Side-chain replacements in a minibinder against an Aureimonas Hpt domain

Target, an Hpt domain-containing protein from Aureimonas (possibly a single domain of it): MTRSATALKMSATKPVMPSEPRPSRTRPVDLVFLSQKTGGDRQIERDVLALLRSQVALIIQRAPHATRDEVRQMACAIRGAGRHVGAFAVADSAAELARADEAGYRTAYAAFMDELVTTADFLRSLD

Starting binder, 65 residues: SEEEEEEEELEYARGKIEYYEKLLSLLSNSSSSSTTIIQWQVQFDLQLVIIFYRLIVRRRRRRRQ

Modelled complex:
Amino acid sequence: MTRSATALKMSATKPVMPSEPRPSRTRPVDLVFLSQKTGGDRQIERDVLALLRSQVALIIQRAPHATRDEVRQMACAIRGAGRHVGAFAVADSAAELARADEAGYRTAYAAFMDELVTTADFLRSLD
Amino acid sequence: SEEEEEEEELEYARGKIEYYEKLLSLLSNSSSSSTTIIQWQVQFDLQLVIIFYRLIVRRRRRRRQ
């Protein structure tokens, strides 16, 4: 009930929320957030994105060969960094994986890996 | 003052950099395979702190122009 309840409660009969990015249009990295965090410093933004790209790629390469505890540690690391720089989708999936129980682990892992690949593809498209 | 706050930010970030560099040195001297993920996490955090340290320095430099 998350989508419809949110929209209905916010519509004090005014859909004036279009100034806020919508989830369906949100890129894997919120570049507006990152720009606000860096004050528009393009060199710093490039360095952050390059670091994120390298770390996402490393997790994709290593996670299939890691233990569950190691994967959870990787998830905790990327969750913190992602929230710091605006990679919220991968940070959210990492948080879900970090707190998943035995029954939910496989589903959370698959979602985390999918989001990592999506984020890596996005970062590659930025050059 | 704004200059005093900025100087405090720089000193704090420099302290974190020194701490992480020292921690990495200690971890790399350990031959335990269980520290590999911890080493990676500390390296990742350090690189991010260094990038934002440079942001503060660059912002300060622009104000002096």

The site was helical apart from the target's loop residue Asp41. Nonpolar target residues such as Val48, Leu51, Ala77, Ile78, Ala81 and Val85 formed its middle, with Asp41 and Asp47 toward one end and Glu70 and Gln73 toward the other. The binder met it with its second helix. All structures and effects were obtained by computation, and none by experiment.

Under L55G, predicted binding to the target was better. The binder's Leu55 had rested against target Thr38, Asp41 and Ile44, whereas glycine only grazed Ile44. Elsewhere, binder Gln41 gained a hydrogen bond to the backbone of target Gln73, and binder Ile51 left target Ile44. Removing bulk may have let the helix settle more favorably. L55G was carried forward.

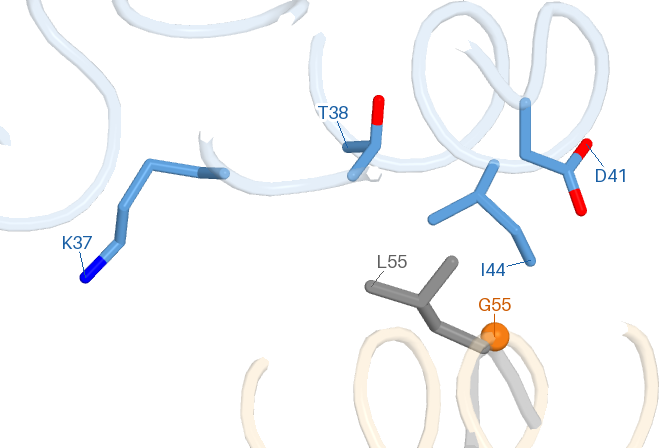
L55G near target Lys37, Thr38, Asp41 and Ile44, with the old side chain gray, the new one orange and target residues blue. Throughout, dashed lines are the polar contacts of just the one model drawn; the description keeps to bonds found in a majority of the models.

The L26E variant was set against the running best, and its modelled binding was about the same. Neither side chain at this position in the binder's first helix made lasting contact with the target, which probably explains why the added charge mattered little. It was not kept.

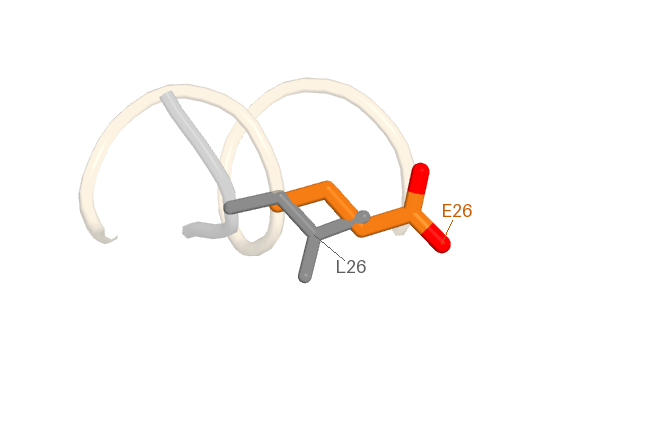
L26E, with no target residue close enough to draw.

The sequence containing F44I was predicted to bind far more loosely. The binder's Phe44 had lain across target Leu51, Gln55, Ala77, Ile78 and Ala81, and with isoleucine no reliable pose emerged. Since this was the only replacement, it suggested that a greasy side chain was not enough and that the ring's reach and flat shape mattered.

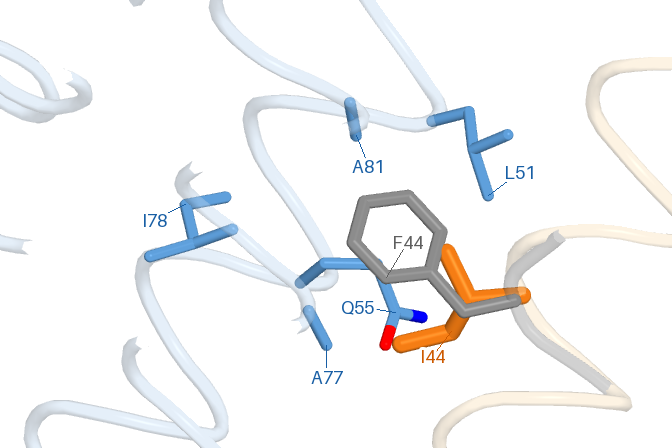
F44I overlaid on the earlier design's pose, with target Leu51, Gln55, Ala77, Ile78 and Ala81.

The binder bearing E6D, S25K, N29K and Q43N was predicted to engage the target more tightly than the running best. None of these positions held a steady contact before or after, and binder Gln41 lost its hydrogen bond to the target Gln73 backbone. The contacts did not explain the gain, and no single replacement could be credited. All four were carried forward.

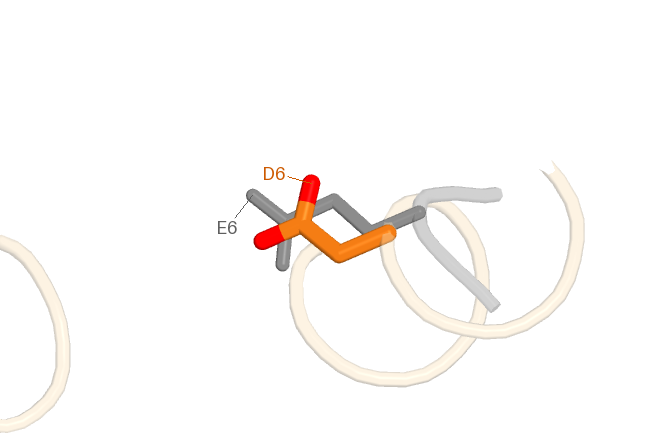
E6D, with no target residue within drawing range.

For Q47K, essentially no effect on affinity was expected. Lysine leaned on target Leu51 as the binder's glutamine had, and binder Arg58 added packing against target Asp41. Both side chains have a hydrocarbon stem, which may be all that this contact used. Gln47 stayed.

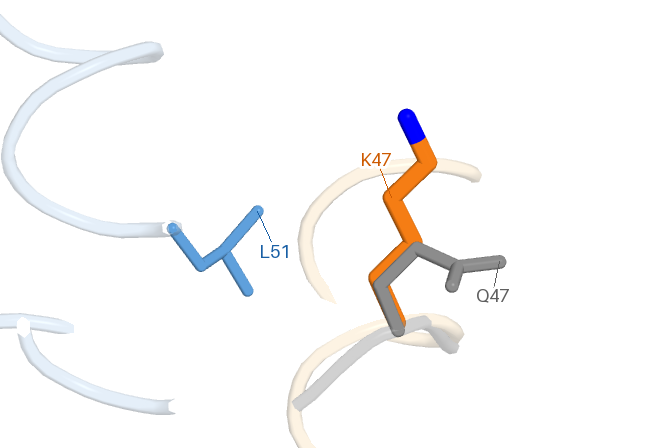
Q47K beside target Leu51.

The modelled binding of the F44S, L48Q and G55L variant fell far short of the running best, and its placement was uncertain. The binder's Leu48 had covered target Val48, Leu51, Ala81 and Val85, so both it and Phe44 gave way to polar residues over a largely nonpolar surface. That was a plausible cause, though the return of Leu55 may have contributed.

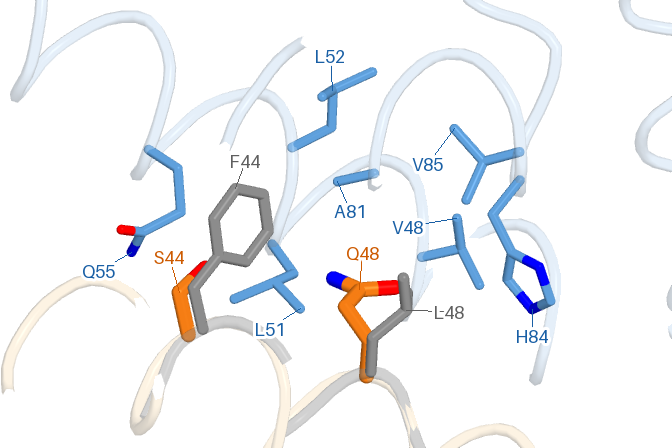
L48Q and F44S on the earlier design's pose, with target Val48, Leu51, Leu52, Gln55, Ala81, His84 and Val85.

Under D45L, computed binding was far worse. The binder's Asp45 had made no steady contact, while leucine reached target Ala81. Binder Trp40 also gained packing on target Gln55, and binder Gln41 packed on target Gln73 and bonded to its backbone again. These additions did not account for the loss, and showed that more contact need not mean a better prediction. Asp45 stayed.

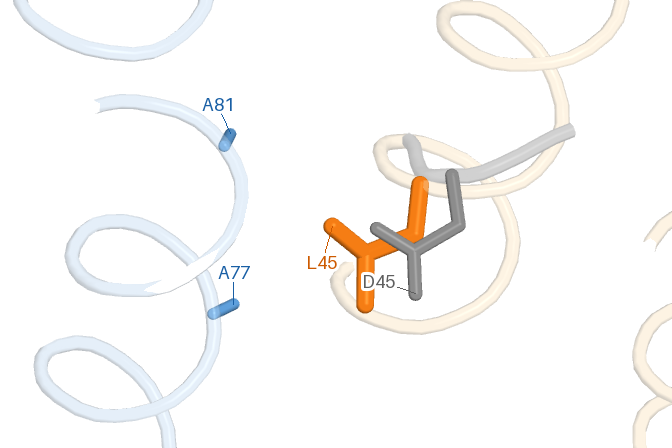
D45L with target Ala77 and Ala81.

When the Q41E, F44L, R54K and R62V variant was compared with the running best, its predicted binding was far inferior. On the binder, Glu41 kept the contact with target Ala77, and Leu44 covered much of the phenylalanine's patch but missed target Ile78. Lys54 and Val62 made no steady contacts, ending the arginines' salt bridges to target Asp47 and Asp41, respectively. Lost charge pairing and shallower packing could both have counted.

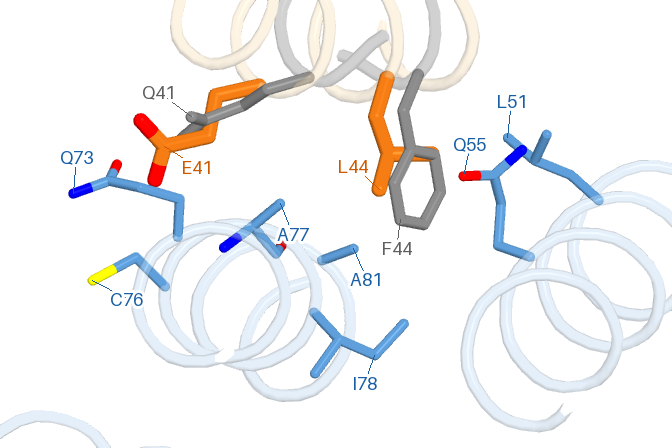
F44L and Q41E with target Leu51, Gln55, Gln73, Cys76, Ala77, Ile78 and Ala81.

The sequence containing Q41K, L48K and R58L bound far more loosely in the model, which could not place it with confidence. The binder's Lys48 brought a charge to the nonpolar patch around target Leu51 and Val85, and Leu58 could not reproduce the arginine's salt bridge to target Asp41. Either seemed costly, but neither could be separated from the change at binder position 41, beside target Ala77.

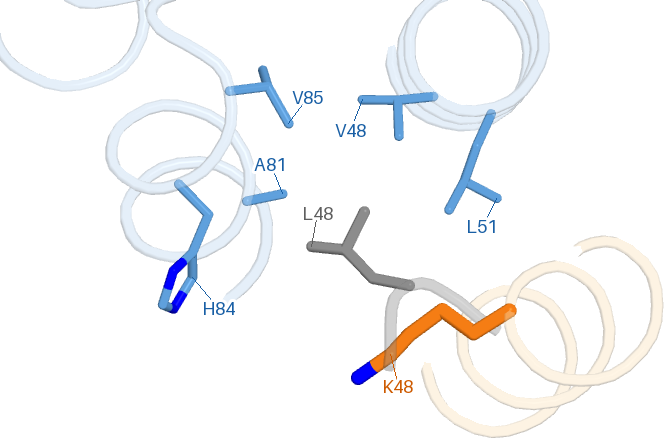
L48K with target Val48, Leu51, Ala81, His84 and Val85.

The binder bearing L48Y, F52V and R58K was expected to engage the target much less tightly than the running best. Its Tyr48 touched only target His84, and Val52 lost the phenylalanine's hold on target Lys37, Val48, His84 and Val85. Lys58 still paired with target Asp41. The pose shifted, with binder Ser33 bonding to target Glu70, binder Trp40 losing its hydrogen bond to target Gln55, and binder Phe44 leaving target Ile78. Poorer nonpolar fit seemed the likeliest cause.

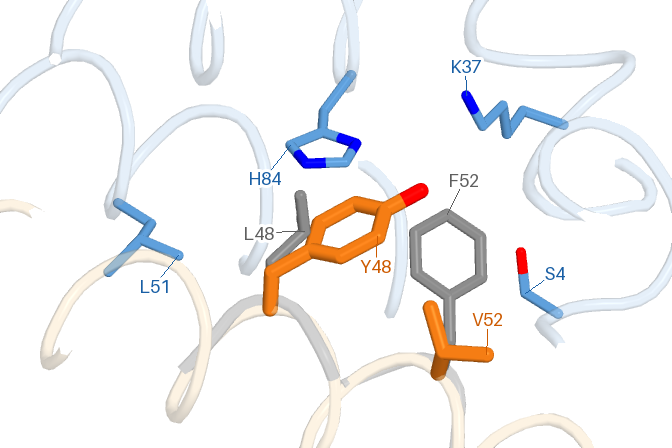
L48Y and F52V with the old binder laid onto the new pose, and target Ser4, Lys37, Leu51 and His84.

The expected effect of Q47E, L48M and R54W on affinity was strongly detrimental, and no dependable pose was found. Tryptophan could not form the salt bridge from binder Arg54 to target Asp47, and glutamate put a charge beside target Leu51. Methionine kept binder position 48 nonpolar but changed its shape. The share of each remained unknown.

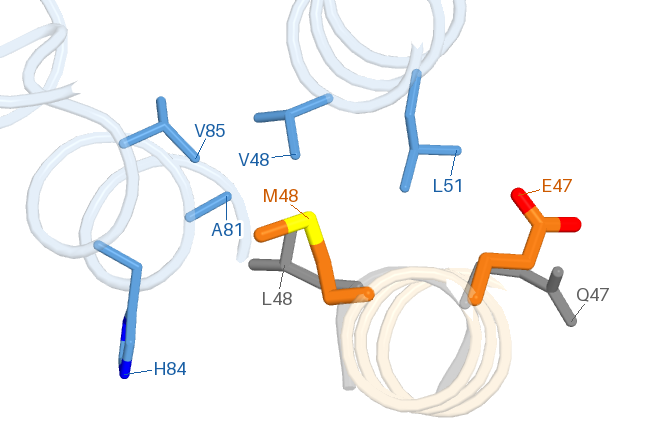
L48M and Q47E with target Val48, Leu51, Ala81, His84 and Val85.

In predicted binding, the F44N, I51F and R54I variant underperformed the running best by a wide margin and had no well-defined pose. The binder lost both its Phe44 ring and its charge pair with target Asp47. Phenylalanine may also have been too bulky where binder Ile51 had fitted against target Asp47, Val48 and Leu51.

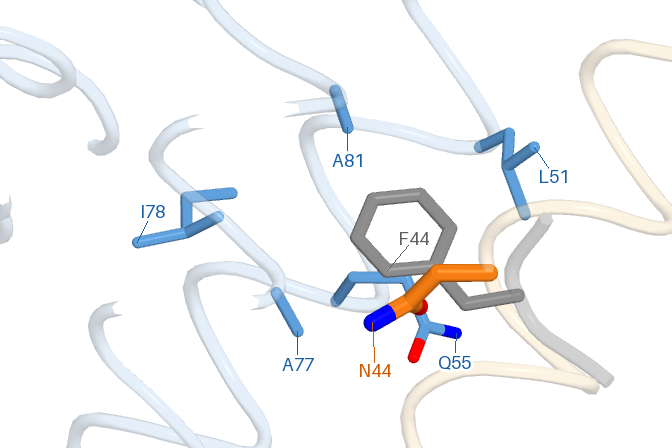
F44N superposed on the earlier design's pose, with target Leu51, Gln55, Ala77, Ile78 and Ala81.

Under R14K, I37L, I38G and Q41R, modelled binding was worse. The binder's Leu37 kept the isoleucine's contacts with target Glu70 and Gln73 and added Met74. Its Arg41 stayed on target Ala77 and hydrogen-bonded to target Gln73. Binder positions 14 and 38 had no steady contacts either way. The contacts offered no explanation, although glycine at 38 might have loosened the helix. None was kept.

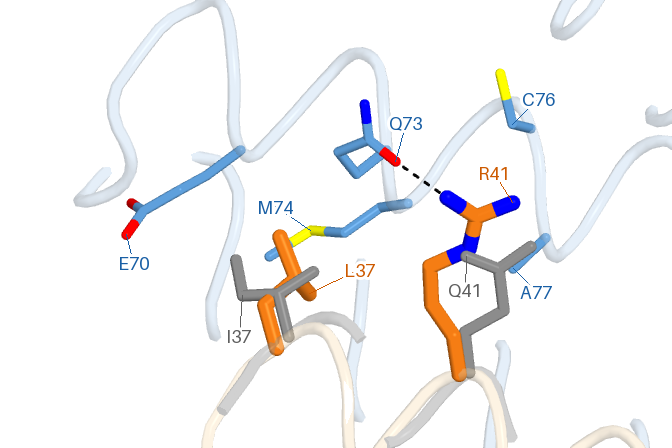
I37L and Q41R with target Glu70, Gln73, Met74, Cys76 and Ala77.

Set against the running best, the A13L, T36A and Q41R variant was superior in predicted binding. The binder's Arg41 gave up the glutamine's contact with target Ala77 to pack against target Gln73 and hydrogen-bond to it, as suits a long donor side chain. Binder positions 13 and 36 stayed clear of the target, though alanine at 36 may have steadied the helix. Q41R had also been in the preceding, poorer variant, so it could not be credited alone. All three were carried forward.

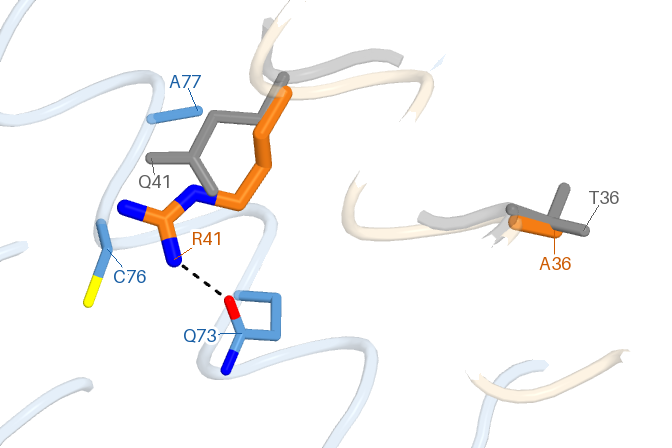
Q41R and T36A with target Gln73, Cys76 and Ala77.

The sequence containing I37M, R58P and R62E was computed to bind far more loosely, with no trustworthy pose. The binder's Arg58 and Arg62 had both paired with target Asp41. Proline tends to break a helix and glutamate would repel that aspartate, which offered a likely explanation. Any effect of methionine, where binder Ile37 had met target Glu70, Gln73 and Met74, was obscured.

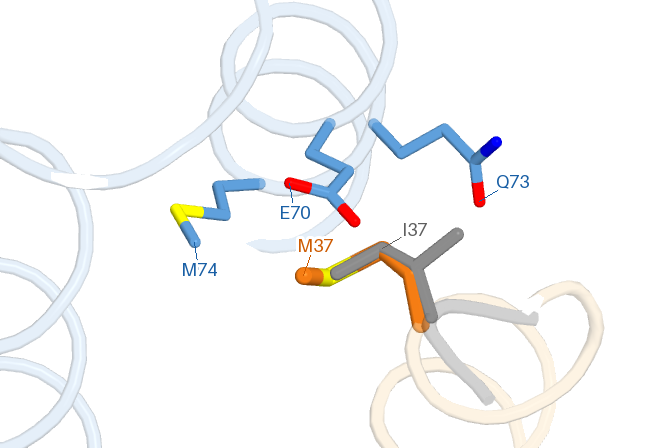
I37M with target Glu70, Gln73 and Met74.

The binder bearing F44W, L48I, I51R and G55A engaged the target far less tightly in the prediction. Its Trp44 hydrogen-bonded to target Gln55 and reached Leu52 but left Ala77 and Ile78, while its Ile48 traded target Ala81 for His84. Binder Arg51 lay against nonpolar target Ile44, Val48 and Leu51, and binder Ala55 touched target Thr38 and Ile44. The salt bridge from binder Arg62 to target Asp41 disappeared. Added bulk and a poorly placed charge may have unseated the helix.

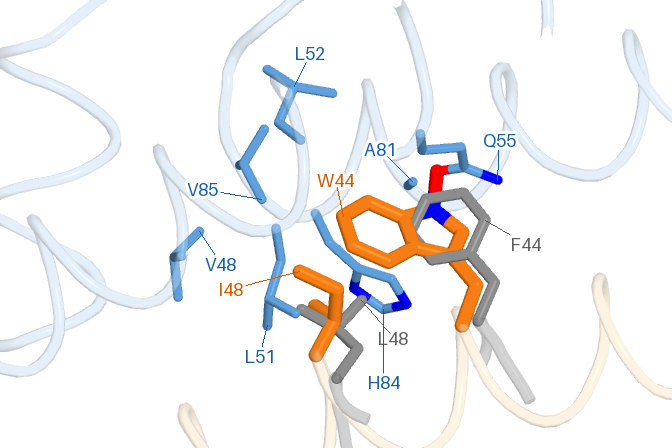
F44W and L48I with target Val48, Leu51, Leu52, Gln55, Ala81, His84 and Val85.

For I37F, F44H and L48E, the predicted effect on affinity was severely detrimental, and the binder could not be placed reliably. Histidine kept a ring at binder position 44, but a smaller and more polar one, and glutamate brought a charge toward target Leu51 and Val85. Both probably suited that surface poorly. The role of the larger Phe37, replacing an isoleucine beside target Met74, was unresolved.

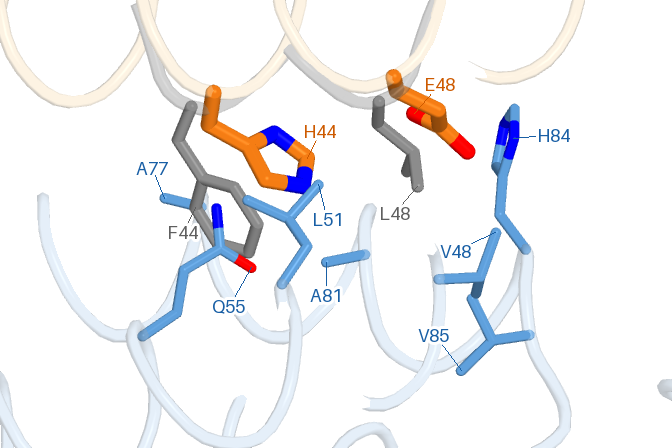
F44H and L48E with target Val48, Leu51, Gln55, Ala77, Ala81, His84 and Val85.

The I38S, F44M and I51W variant greatly underperformed the running best in computed binding and gave no convincing pose. The binder's Ile38 had by now come to rest on target Gln73, and serine offered less to pack with. Methionine lacked the flat face of binder Phe44, and tryptophan may have crowded target Val48 and Leu51.

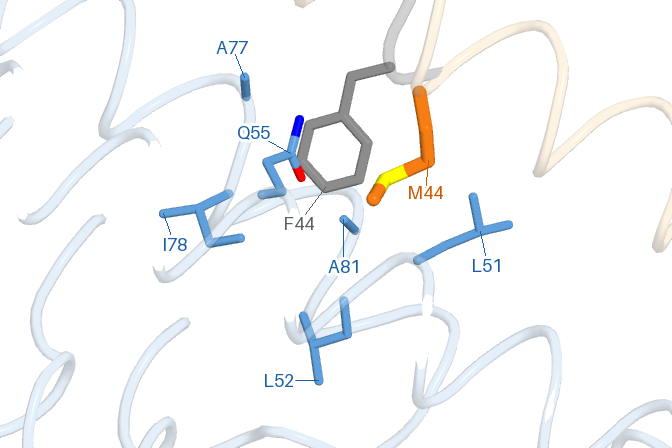
F44M placed on the earlier design's pose, with target Leu51, Leu52, Gln55, Ala77, Ile78 and Ala81.

Under F44H, F52Q and R58Q, predicted binding was far worse, and the pose was left undetermined. Both of the binder's interface phenylalanines became polar, and its Gln58 had no charge to offer target Asp41. The variant probably weakened nonpolar packing and charge pairing at once.

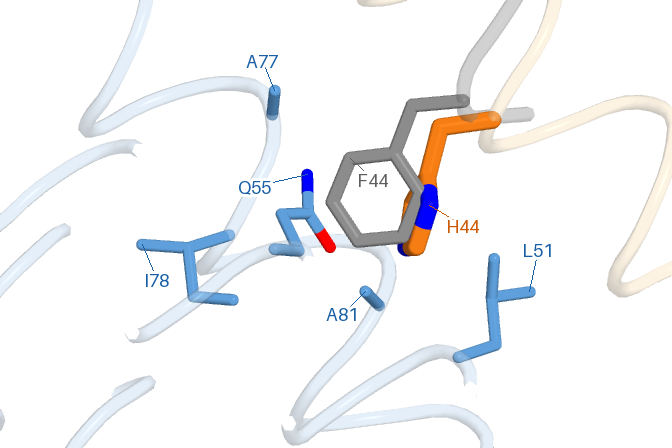
F44H with target Leu51, Gln55, Ala77, Ile78 and Ala81.

The best design overall carried E6D, A13L, S25K, N29K, T36A, Q41R, Q43N and L55G. It was predicted to bind far better than the starting binder, and its interface was modelled with confidence.

Final binder: SEEEEDEEELEYLRGKIEYYEKLLKLLSKSSSSSTAIIQWRVNFDLQLVIIFYRGIVRRRRRRRQ

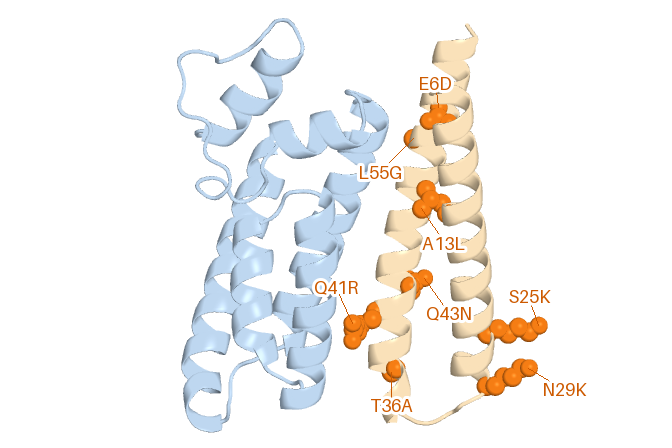
The whole final complex, with the target pale blue, the binder pale orange and side chains that differ from the start as orange spheres.

The predictions favored a helix with a closely fitted nonpolar middle. Phenylalanine at binder position 44, over target Leu51, Gln55, Ala77, Ile78 and Ala81, had the clearest support, since isoleucine alone there was very costly and no variant lacking it fared well. Binder Leu48, Ile51 and Phe52 continued the packing across target Val48, Leu51, His84 and Val85, though they were only ever replaced alongside other residues. Binder Trp40, which hydrogen-bonded to target Gln55 and packed on Leu58, Ile59, Met74 and Ala77, was never varied.

At one end, the favored binder had arginine at 54 for target Asp47, arginines at 58 and 62 for target Asp41, and glycine in preference to leucine at 55. At the other, it had isoleucines at 37 and 38 and arginine at 41 around target Gln73. Binder position 47 accepted glutamine or lysine. The predictions argued against leucine at binder position 45 and, mostly from combined replacements, against polar, charged or differently shaped side chains in the nonpolar middle and against giving up the arginines that faced the target's aspartates.